# A nanobody against a PepSY domain-containing protein

The target was a PepSY domain-containing protein from an unclassified Synechococcus.

Target sequence: MRFFFKSSLLIAAGMVGMTAMAAHAQPRTITECAQKLTARGFNVIDKDIDDGLYEFEAIKNNIKWDVKMDQQCNVLLERIDD

Starting nanobody (VHH) sequence: QVQLQESGGGLVQPGGSLRLSCAASGSISSIAVMGWYRQTPGNQRELVATITSNGVTNYADSLKGRFTISRENAENTVYLQMNSLKPEDTAIYYCKYKQLDGRPPPPYYWGQGTQVTVSS

Predicted starting complex, target first:
Amino acid sequence: MRFFFKSSLLIAAGMVGMTAMAAHAQPRTITECAQKLTARGFNVIDKDIDDGLYEFEAIKNNIKWDVKMDQQCNVLLERIDD
Amino acid sequence: QVQLQESGGGLVQPGGSLRLSCAASGSISSIAVMGWYRQTPGNQRELVATITSNGVTNYADSLKGRFTISRENAENTVYLQMNSLKPEDTAIYYCKYKQLDGRPPPPYYWGQGTQVTVSS
């Protein structure tokens, strides 16, 4: 039995995966990501870029928070900053 | 308590390719960023690429599309695929691991470096 090079499933799957990842890989700006915190009631008092991450100090309800995001604005860490 | 082992460097002609690997071991955190930096004599280390635990990448603008960082989920290993290499890419390449959920300042670790030389 010969191999089935007509396994179009591989081509279709590869193209779908490639398209989806490429569409969502564009970096957001640190300002755009800071605005997502502001929309959640945070007052952003400091922002920085370090090791490719967006890092924020922000205040909500008189509590200071440390927030770290990737460049798609996904929150990686959100904790009270004693 | 984190050890980094880099490999894959070497001598290559202009236009060639290399793949660097960095395996992290020890007290590995689920919330971390790993990356590649490079250094030439007399200069500071410069960021090449980073990748987060959830797979989001960042690249230095000057490398536009020639380098790709990736990670292996099961082994805490990151790779740097370097294509279309130029003499200007000659440097020592360092892996960095930074734990994000540690108390400030967050702990970070460097590898010992691997030499990449692009020469005709």

Residues are numbered sequentially along each chain, without an antibody numbering scheme. The site spanned several target strands and their loops. It offered acidic residues (Asp50, Asp51, Glu55, Asp66, Asp70, Asp81), hydrophobic ones (Leu53, Leu76, Leu77), and the basic Lys68 and Arg79. The binder approached with its three binding loops, CDR1 to CDR3, and some framework residues.

Every structure and effect described here was computed, and none was confirmed by experiment.

## Step 1: P104D

The binder's Pro104, in CDR3, only grazed the target's Arg79. According to the prediction, P104D made the binder better at holding the target, and it was carried forward.

The new aspartate lay near the target's Asp66 and Asp81, where like charges should repel. Elsewhere, the binder's Ile31 gained packing on the target's Leu76, and its Pro106 on Lys68, while its Lys98 lost a salt bridge to Glu55. Removing proline may have let the loop settle differently, but the aspartate's own contacts did not explain the gain.

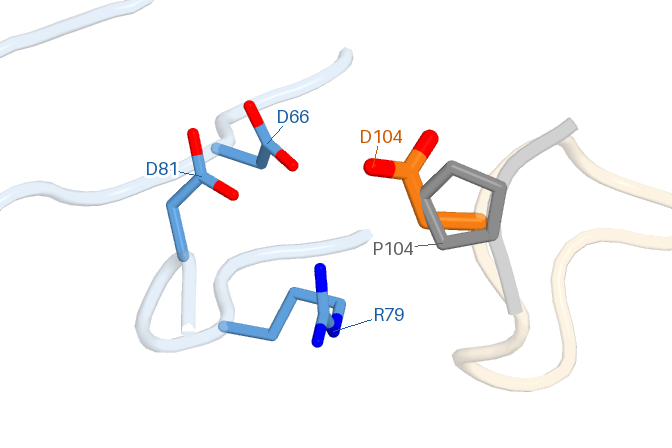
P104D beside the target's Asp66, Arg79 and Asp81, with the old side chain gray, the new one orange and target residues blue. Dashes in these pictures mark polar contacts in a single prediction; some don't hold up in repeat predictions, and the text doesn't count them.

## Step 2: G102I

The binder's Gly102, in CDR3, hydrogen-bonded through its backbone to the target's Arg79. For the G102I variant, predicted affinity fell sharply relative to the best design so far.

Isoleucine merely brushed Arg79 and the hydrogen bond disappeared, as did the packing by the binder's Ile31 and Pro106. Glycine permits backbone angles that other residues resist, and this loop may have needed that freedom.

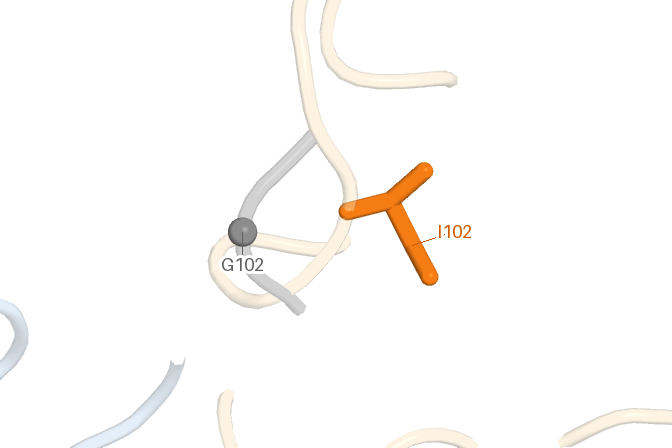
G102I, with the old binder laid onto the new pose and no target residue near enough to draw.

## Step 3: L100H

The binder's Leu100, in CDR3, rested against the target's Leu53 and Leu76. All told, the L100H variant was predicted to bind far more weakly.

No reliable bound arrangement emerged, so its contacts could not be read. A polar ring was probably a poor substitute for leucine between hydrophobic side chains.

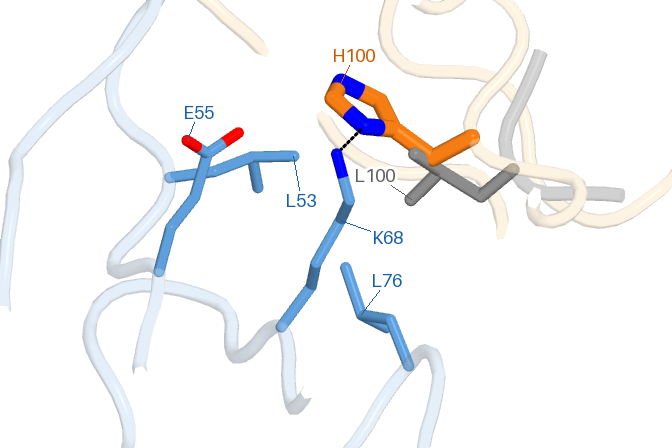
L100H with the target's Leu53, Glu55, Lys68 and Leu76.

## Step 4: R103L

The binder's Arg103, in CDR3, had no consistent contact with the target. R103L made for a worse binder in the prediction.

Leucine barely reached the target's Arg79. The binder's Lys98 regained its bridge to the target's Glu55, while its Pro106 left Lys68. These shifts offered no clear explanation, although losing a positive charge near an acidic surface may have contributed.

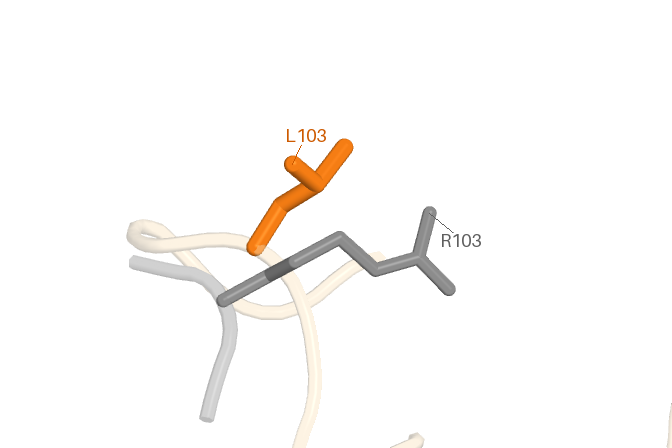
R103L, with no target residue near enough to draw.

## Step 5: G102Q

This replacement returned to the binder's Gly102 and its backbone hydrogen bond with the target's Arg79. Engineered into the best design so far, G102Q loosened predicted binding.

Glutamine kept the hydrogen bond, so the contacts did not account for the decline. As with isoleucine, reduced backbone freedom was a plausible cost.

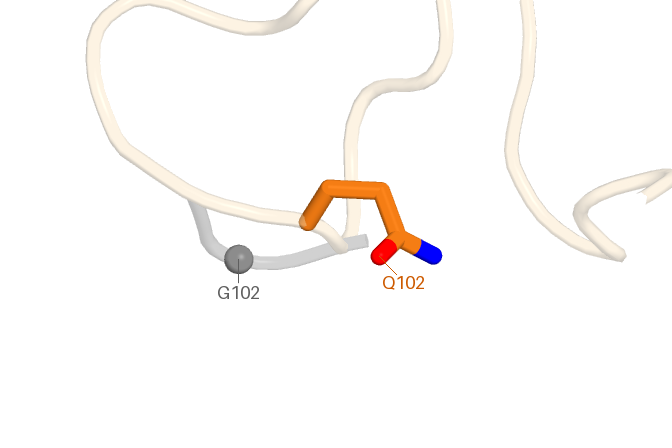
G102Q, with the old binder laid onto the new pose and no target residue close enough to show.

## Step 6: K96R

The binder's Lys96, in CDR3, lay against the target's Asp51 and formed a salt bridge with it. The K96R variant's computed affinity decreased greatly.

Arginine kept both interactions, and the binder's Asp104 gained packing on the target's Arg79. However, the binder's Ile31, Leu47 and Pro106 lost their packing on Leu76, Asp51 and Lys68, respectively. Arginine's broader tip may have displaced its neighbours despite carrying the same charge.

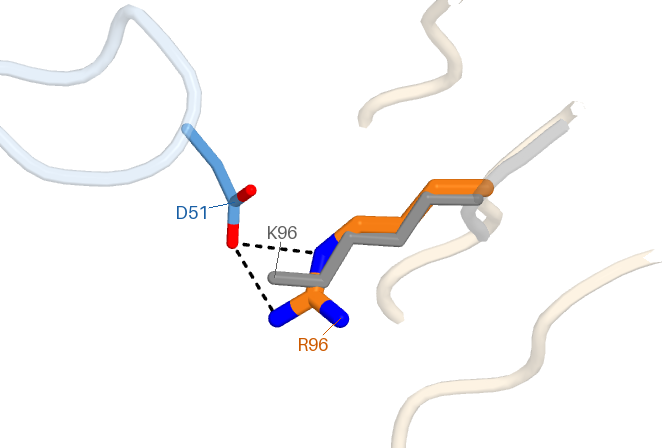
K96R with the target's Asp51.

## Step 7: L100Y

The binder's Leu100, nestled against the target's Leu53 and Leu76, was changed to tyrosine. According to the prediction, L100Y left the binder much worse at holding the target.

As with histidine, the complex could not be placed with confidence. This patch seemed to suit leucine's branched hydrocarbon better than a flat ring bearing polar atoms.

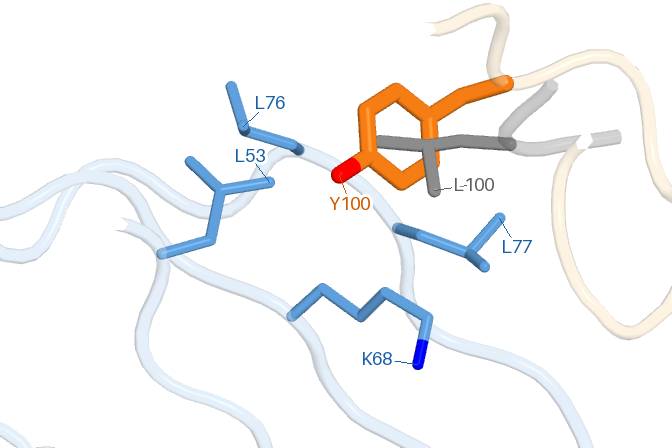
L100Y with the target's Leu53, Lys68, Leu76 and Leu77.

## Step 8: I31L

The binder's Ile31, in CDR1, leaned on the target's Leu76. For the I31L variant, modelled affinity fell below that of the best design so far.

Leucine still touched Leu76, leaving the loss unexplained by the contacts. The two isomers branch at different carbons, which may have altered the fit.

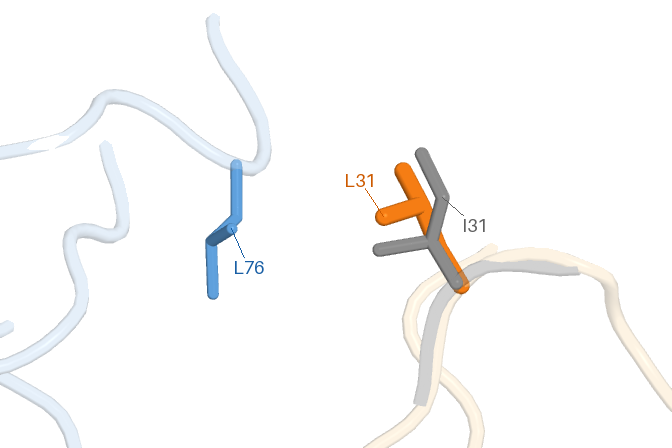
I31L near the target's Leu76, with the old binder laid onto the new pose.

## Step 9: K98R

The binder's Lys98, in CDR3, formed salt bridges with the target's Asp50 and Asp51 and packed against Asp51. Overall, the K98R variant was expected to bind far more weakly.

Arginine retained these contacts and added a bridge to the target's Glu55, but also approached its positively charged Lys68. The binder's Pro106 lost Lys68, and its Asp104 moved away from Asp66 and Asp81. Repulsion and a shifted loop may have outweighed the extra bridge.

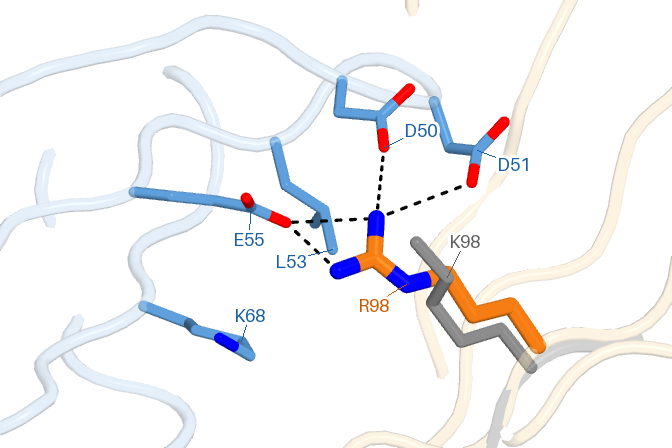
K98R with the target's Asp50, Asp51, Leu53, Glu55 and Lys68.

## Step 10: L100T

Here threonine replaced the binder's Leu100, which contacted the target's Leu53 and Leu76. Against the target, L100T made for a much worse predicted binder.

Again there was no trustworthy pose. Since a smaller residue fared as poorly as the rings, bulk alone could not be the explanation. The position apparently needed both leucine's shape and its hydrophobicity.

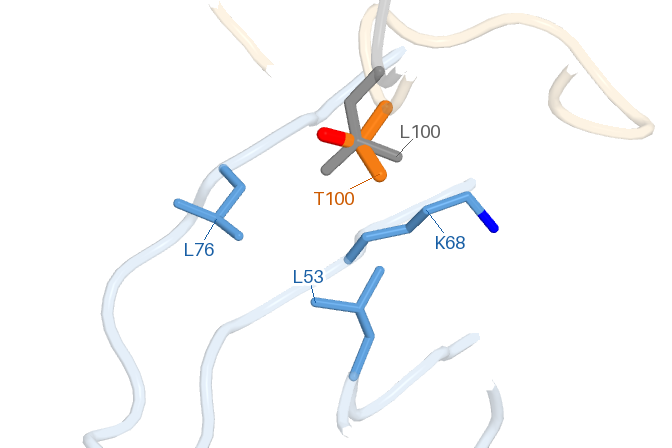
L100T near the target's Leu53, Lys68 and Leu76, with the variant laid onto the earlier design's pose.

## Step 11: V56Y

The binder's Val56, in CDR2, sat against the target's Asp70 and Gln72. Introduced into the best design so far, V56Y greatly loosened modelled binding.

Tyrosine touched both residues and Gln71, and the binder's Lys98 regained the target's Glu55. But the binder's Asn58 lost its contacts with the target's Gly52 and Gln71. The large ring probably crowded this neighbour away from the surface.

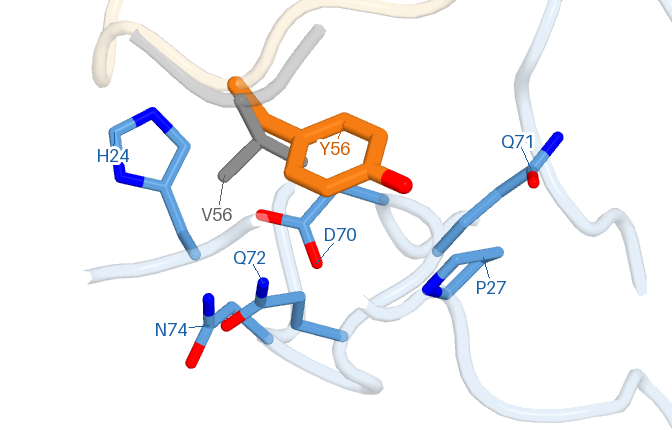
V56Y with target residues including Asp70, Gln71, Gln72 and Asn74.

## Step 12: N58A

The binder's Asn58, in CDR2, packed against the target's Gly52 and Gln71 and hydrogen-bonded to Gln71. The N58A variant's predicted affinity increased, and the replacement was carried forward alongside P104D.

Alanine kept the packing without the hydrogen bond. The binder's Thr50 gained a hydrogen bond to the backbone of the target's Asp51, though its Pro106 lost Lys68. The smaller side chain may have allowed CDR2 to sit more snugly.

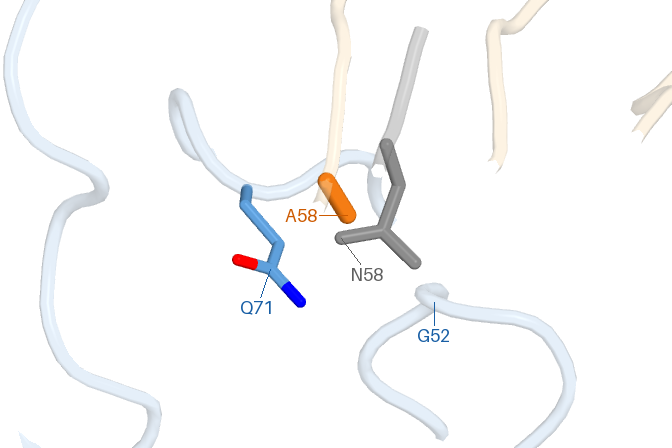
N58A with the target's Gly52 and Gln71.

## Step 13: D101S

The binder's Asp101, in CDR3, had initially made a backbone hydrogen bond to the target's Arg79, but now had no stable contact. According to the prediction, D101S made the binder worse at holding the target.

Serine just grazed the target's Leu77. The binder's Lys98 bridged to Glu55, and its Arg103 gained a backbone hydrogen bond to Arg79. These gains did not explain the decline; aspartate may have helped shape the loop.

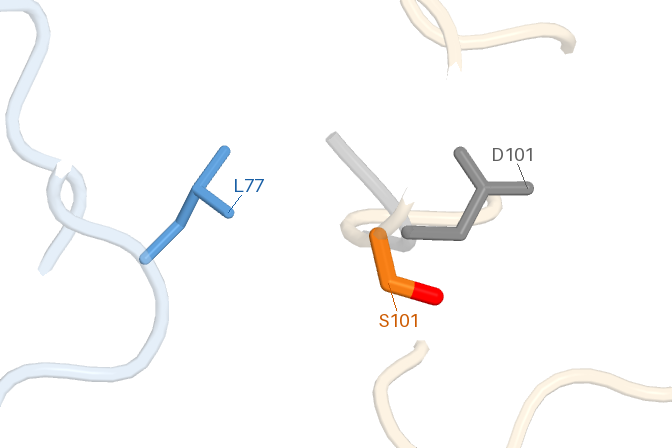
D101S with the target's Leu77.

## Step 14: G102Y

The binder's Gly102 still made its backbone hydrogen bond to the target's Arg79. For the G102Y variant, computed affinity fell relative to the best design so far.

Tyrosine preserved that bond and added packing on the target's Leu77 and Arg79. However, the binder's Ile31 left Leu76. Its Asp104 moved away from Asp66 and lost a salt bridge with Arg79 that the best design so far possessed. Accommodating a side chain seemed to cost more than the added packing returned.

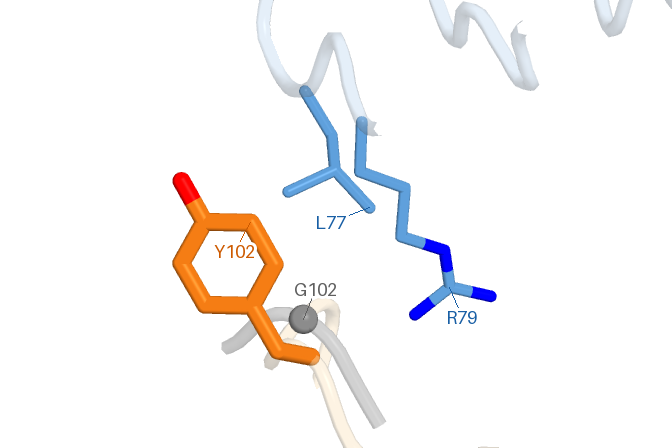
G102Y with the target's Leu77 and Arg79.

## Step 15: G102V

Valine was also tried in place of the binder's Gly102, whose backbone bonded to the target's Arg79. All told, the G102V variant bound more weakly in the prediction.

The hydrogen bond survived, but the binder's Thr52 lost its packing on the target's Leu76. Polar, aromatic and aliphatic replacements had all fallen short, suggesting that glycine's flexibility or small size mattered.

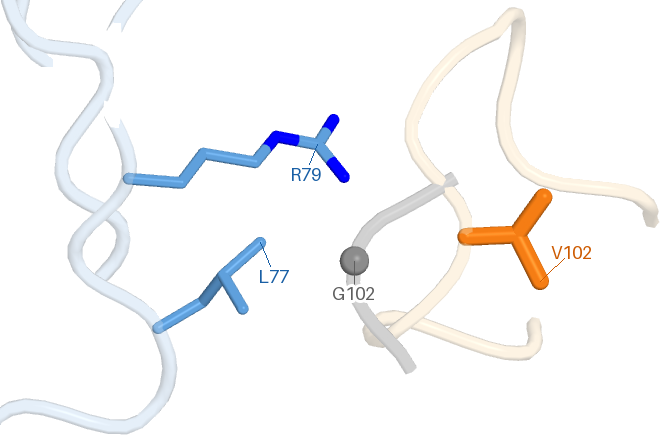
G102V with the target's Leu77 and Arg79.

## Step 16: V56Y

V56Y was tried again, now alongside Ala58, where the binder's Val56 touched the target's Asp70, Gln71 and Gln72. It made for a far worse predicted binder.

Tyrosine kept those contacts, and the binder's Lys98 regained the target's Glu55. Yet the binder's Thr50 lost its hydrogen bond to the Asp51 backbone, and its Ala58 left Gly52. Even with a smaller neighbour, the ring appeared to unseat CDR2.

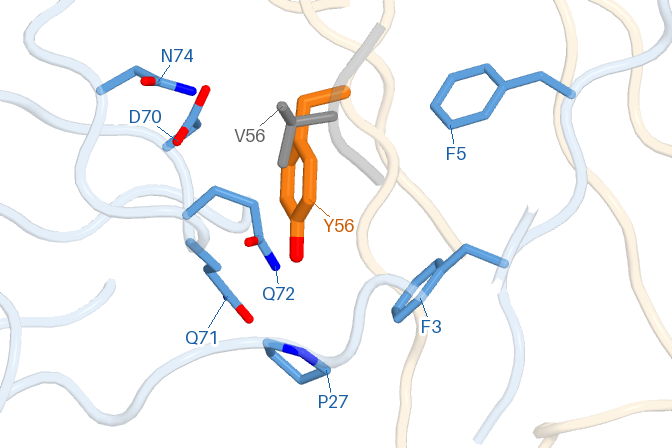
V56Y with target residues including Pro27, Asp70, Gln71 and Gln72.

## Step 17: V56S

Serine next replaced the binder's Val56, which lay against the target's Asp70, Gln71 and Gln72. Built into the best design so far, V56S was predicted to loosen binding.

Serine touched and hydrogen-bonded to Asp70 but no longer packed on the glutamines, and the binder's Ile31 lost the target's Leu76. Valine seemed well sized for this spot, where serine covered too little and tyrosine took too much room.

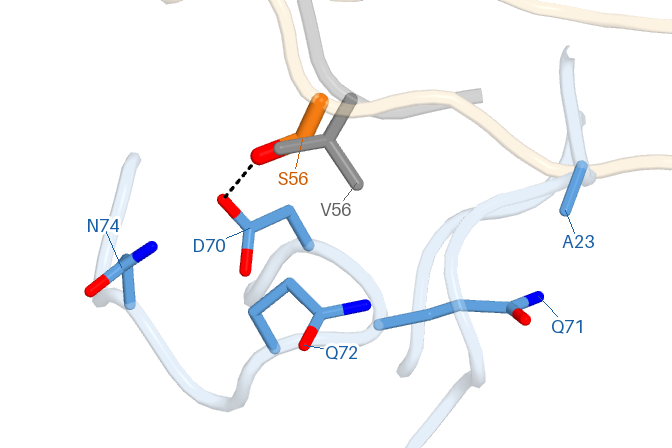
V56S with target residues including Asp70, Gln71 and Gln72.

## Step 18: K98F

The binder's Lys98 paired with the target's Asp50 and Asp51. The K98F variant's modelled affinity decreased steeply.

Phenylalanine packed against Asp51 but could form no salt bridges. The pose shifted, the binder's Thr50 lost its hold on Asp51, and its Ile31 left the target's Leu76. Together with K98R, this suggested that both lysine's charge and its slender shape mattered.

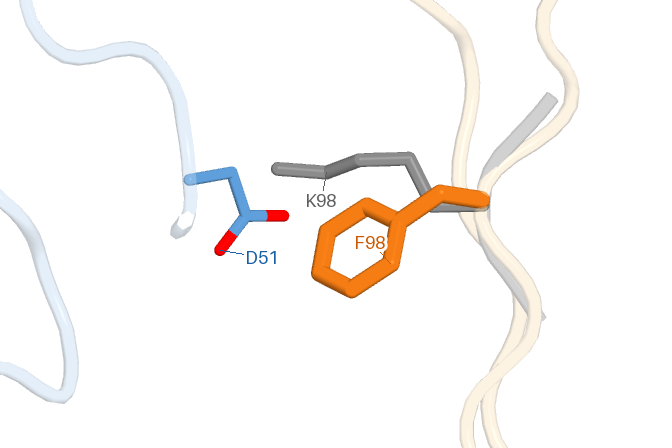
K98F near the target's Asp51, with the old binder laid onto the new pose.

## The resulting design

The best design overall carried P104D+N58A. It was predicted to bind far better than the starting nanobody, with a confidently modelled interface.

Final sequence: QVQLQESGGGLVQPGGSLRLSCAASGSISSIAVMGWYRQTPGNQRELVATITSNGVTAYADSLKGRFTISRENAENTVYLQMNSLKPEDTAIYYCKYKQLDGRDPPPYYWGQGTQVTVSS

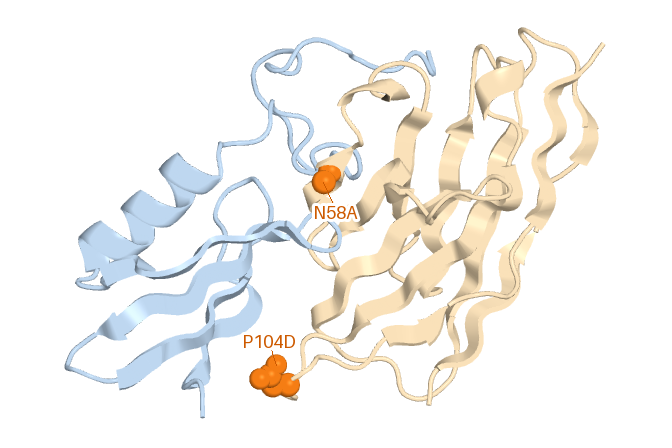
The whole final complex, with the target pale blue, the binder pale orange and the changed side chains as orange spheres.

## What this target wants from a binder

The predictions favored lysines at binder positions 96 and 98, facing the target's Asp51 and, for Lys98, Asp50. The binder's Tyr37 and Thr50 added hydrogen bonds to Asp51. For the target's Leu53 and Leu76, they favored leucine at binder position 100, supported by Ile31, with Val33 and Thr52 also packing there.

In CDR2, the predictions favored compact side chains: valine at 56 against the target's Asp70, Gln71 and Gln72, and alanine at 58 against Gly52 and Gln71. Near the target's Arg79, they favored glycine at binder position 102 and aspartate over proline at 104, which ultimately formed a salt bridge despite nearby acids. The binder's Asp101 and Arg103 also fared better than their replacements, although neither made steady contact.

The changes to avoid, according to the predictions, were arginine for either lysine, an aromatic ring at 56 or 98, ringed or polar residues at 100, and added side chains at 102. An extra contact was a poor guide to predicted affinity, especially when it came with losses elsewhere in the interface.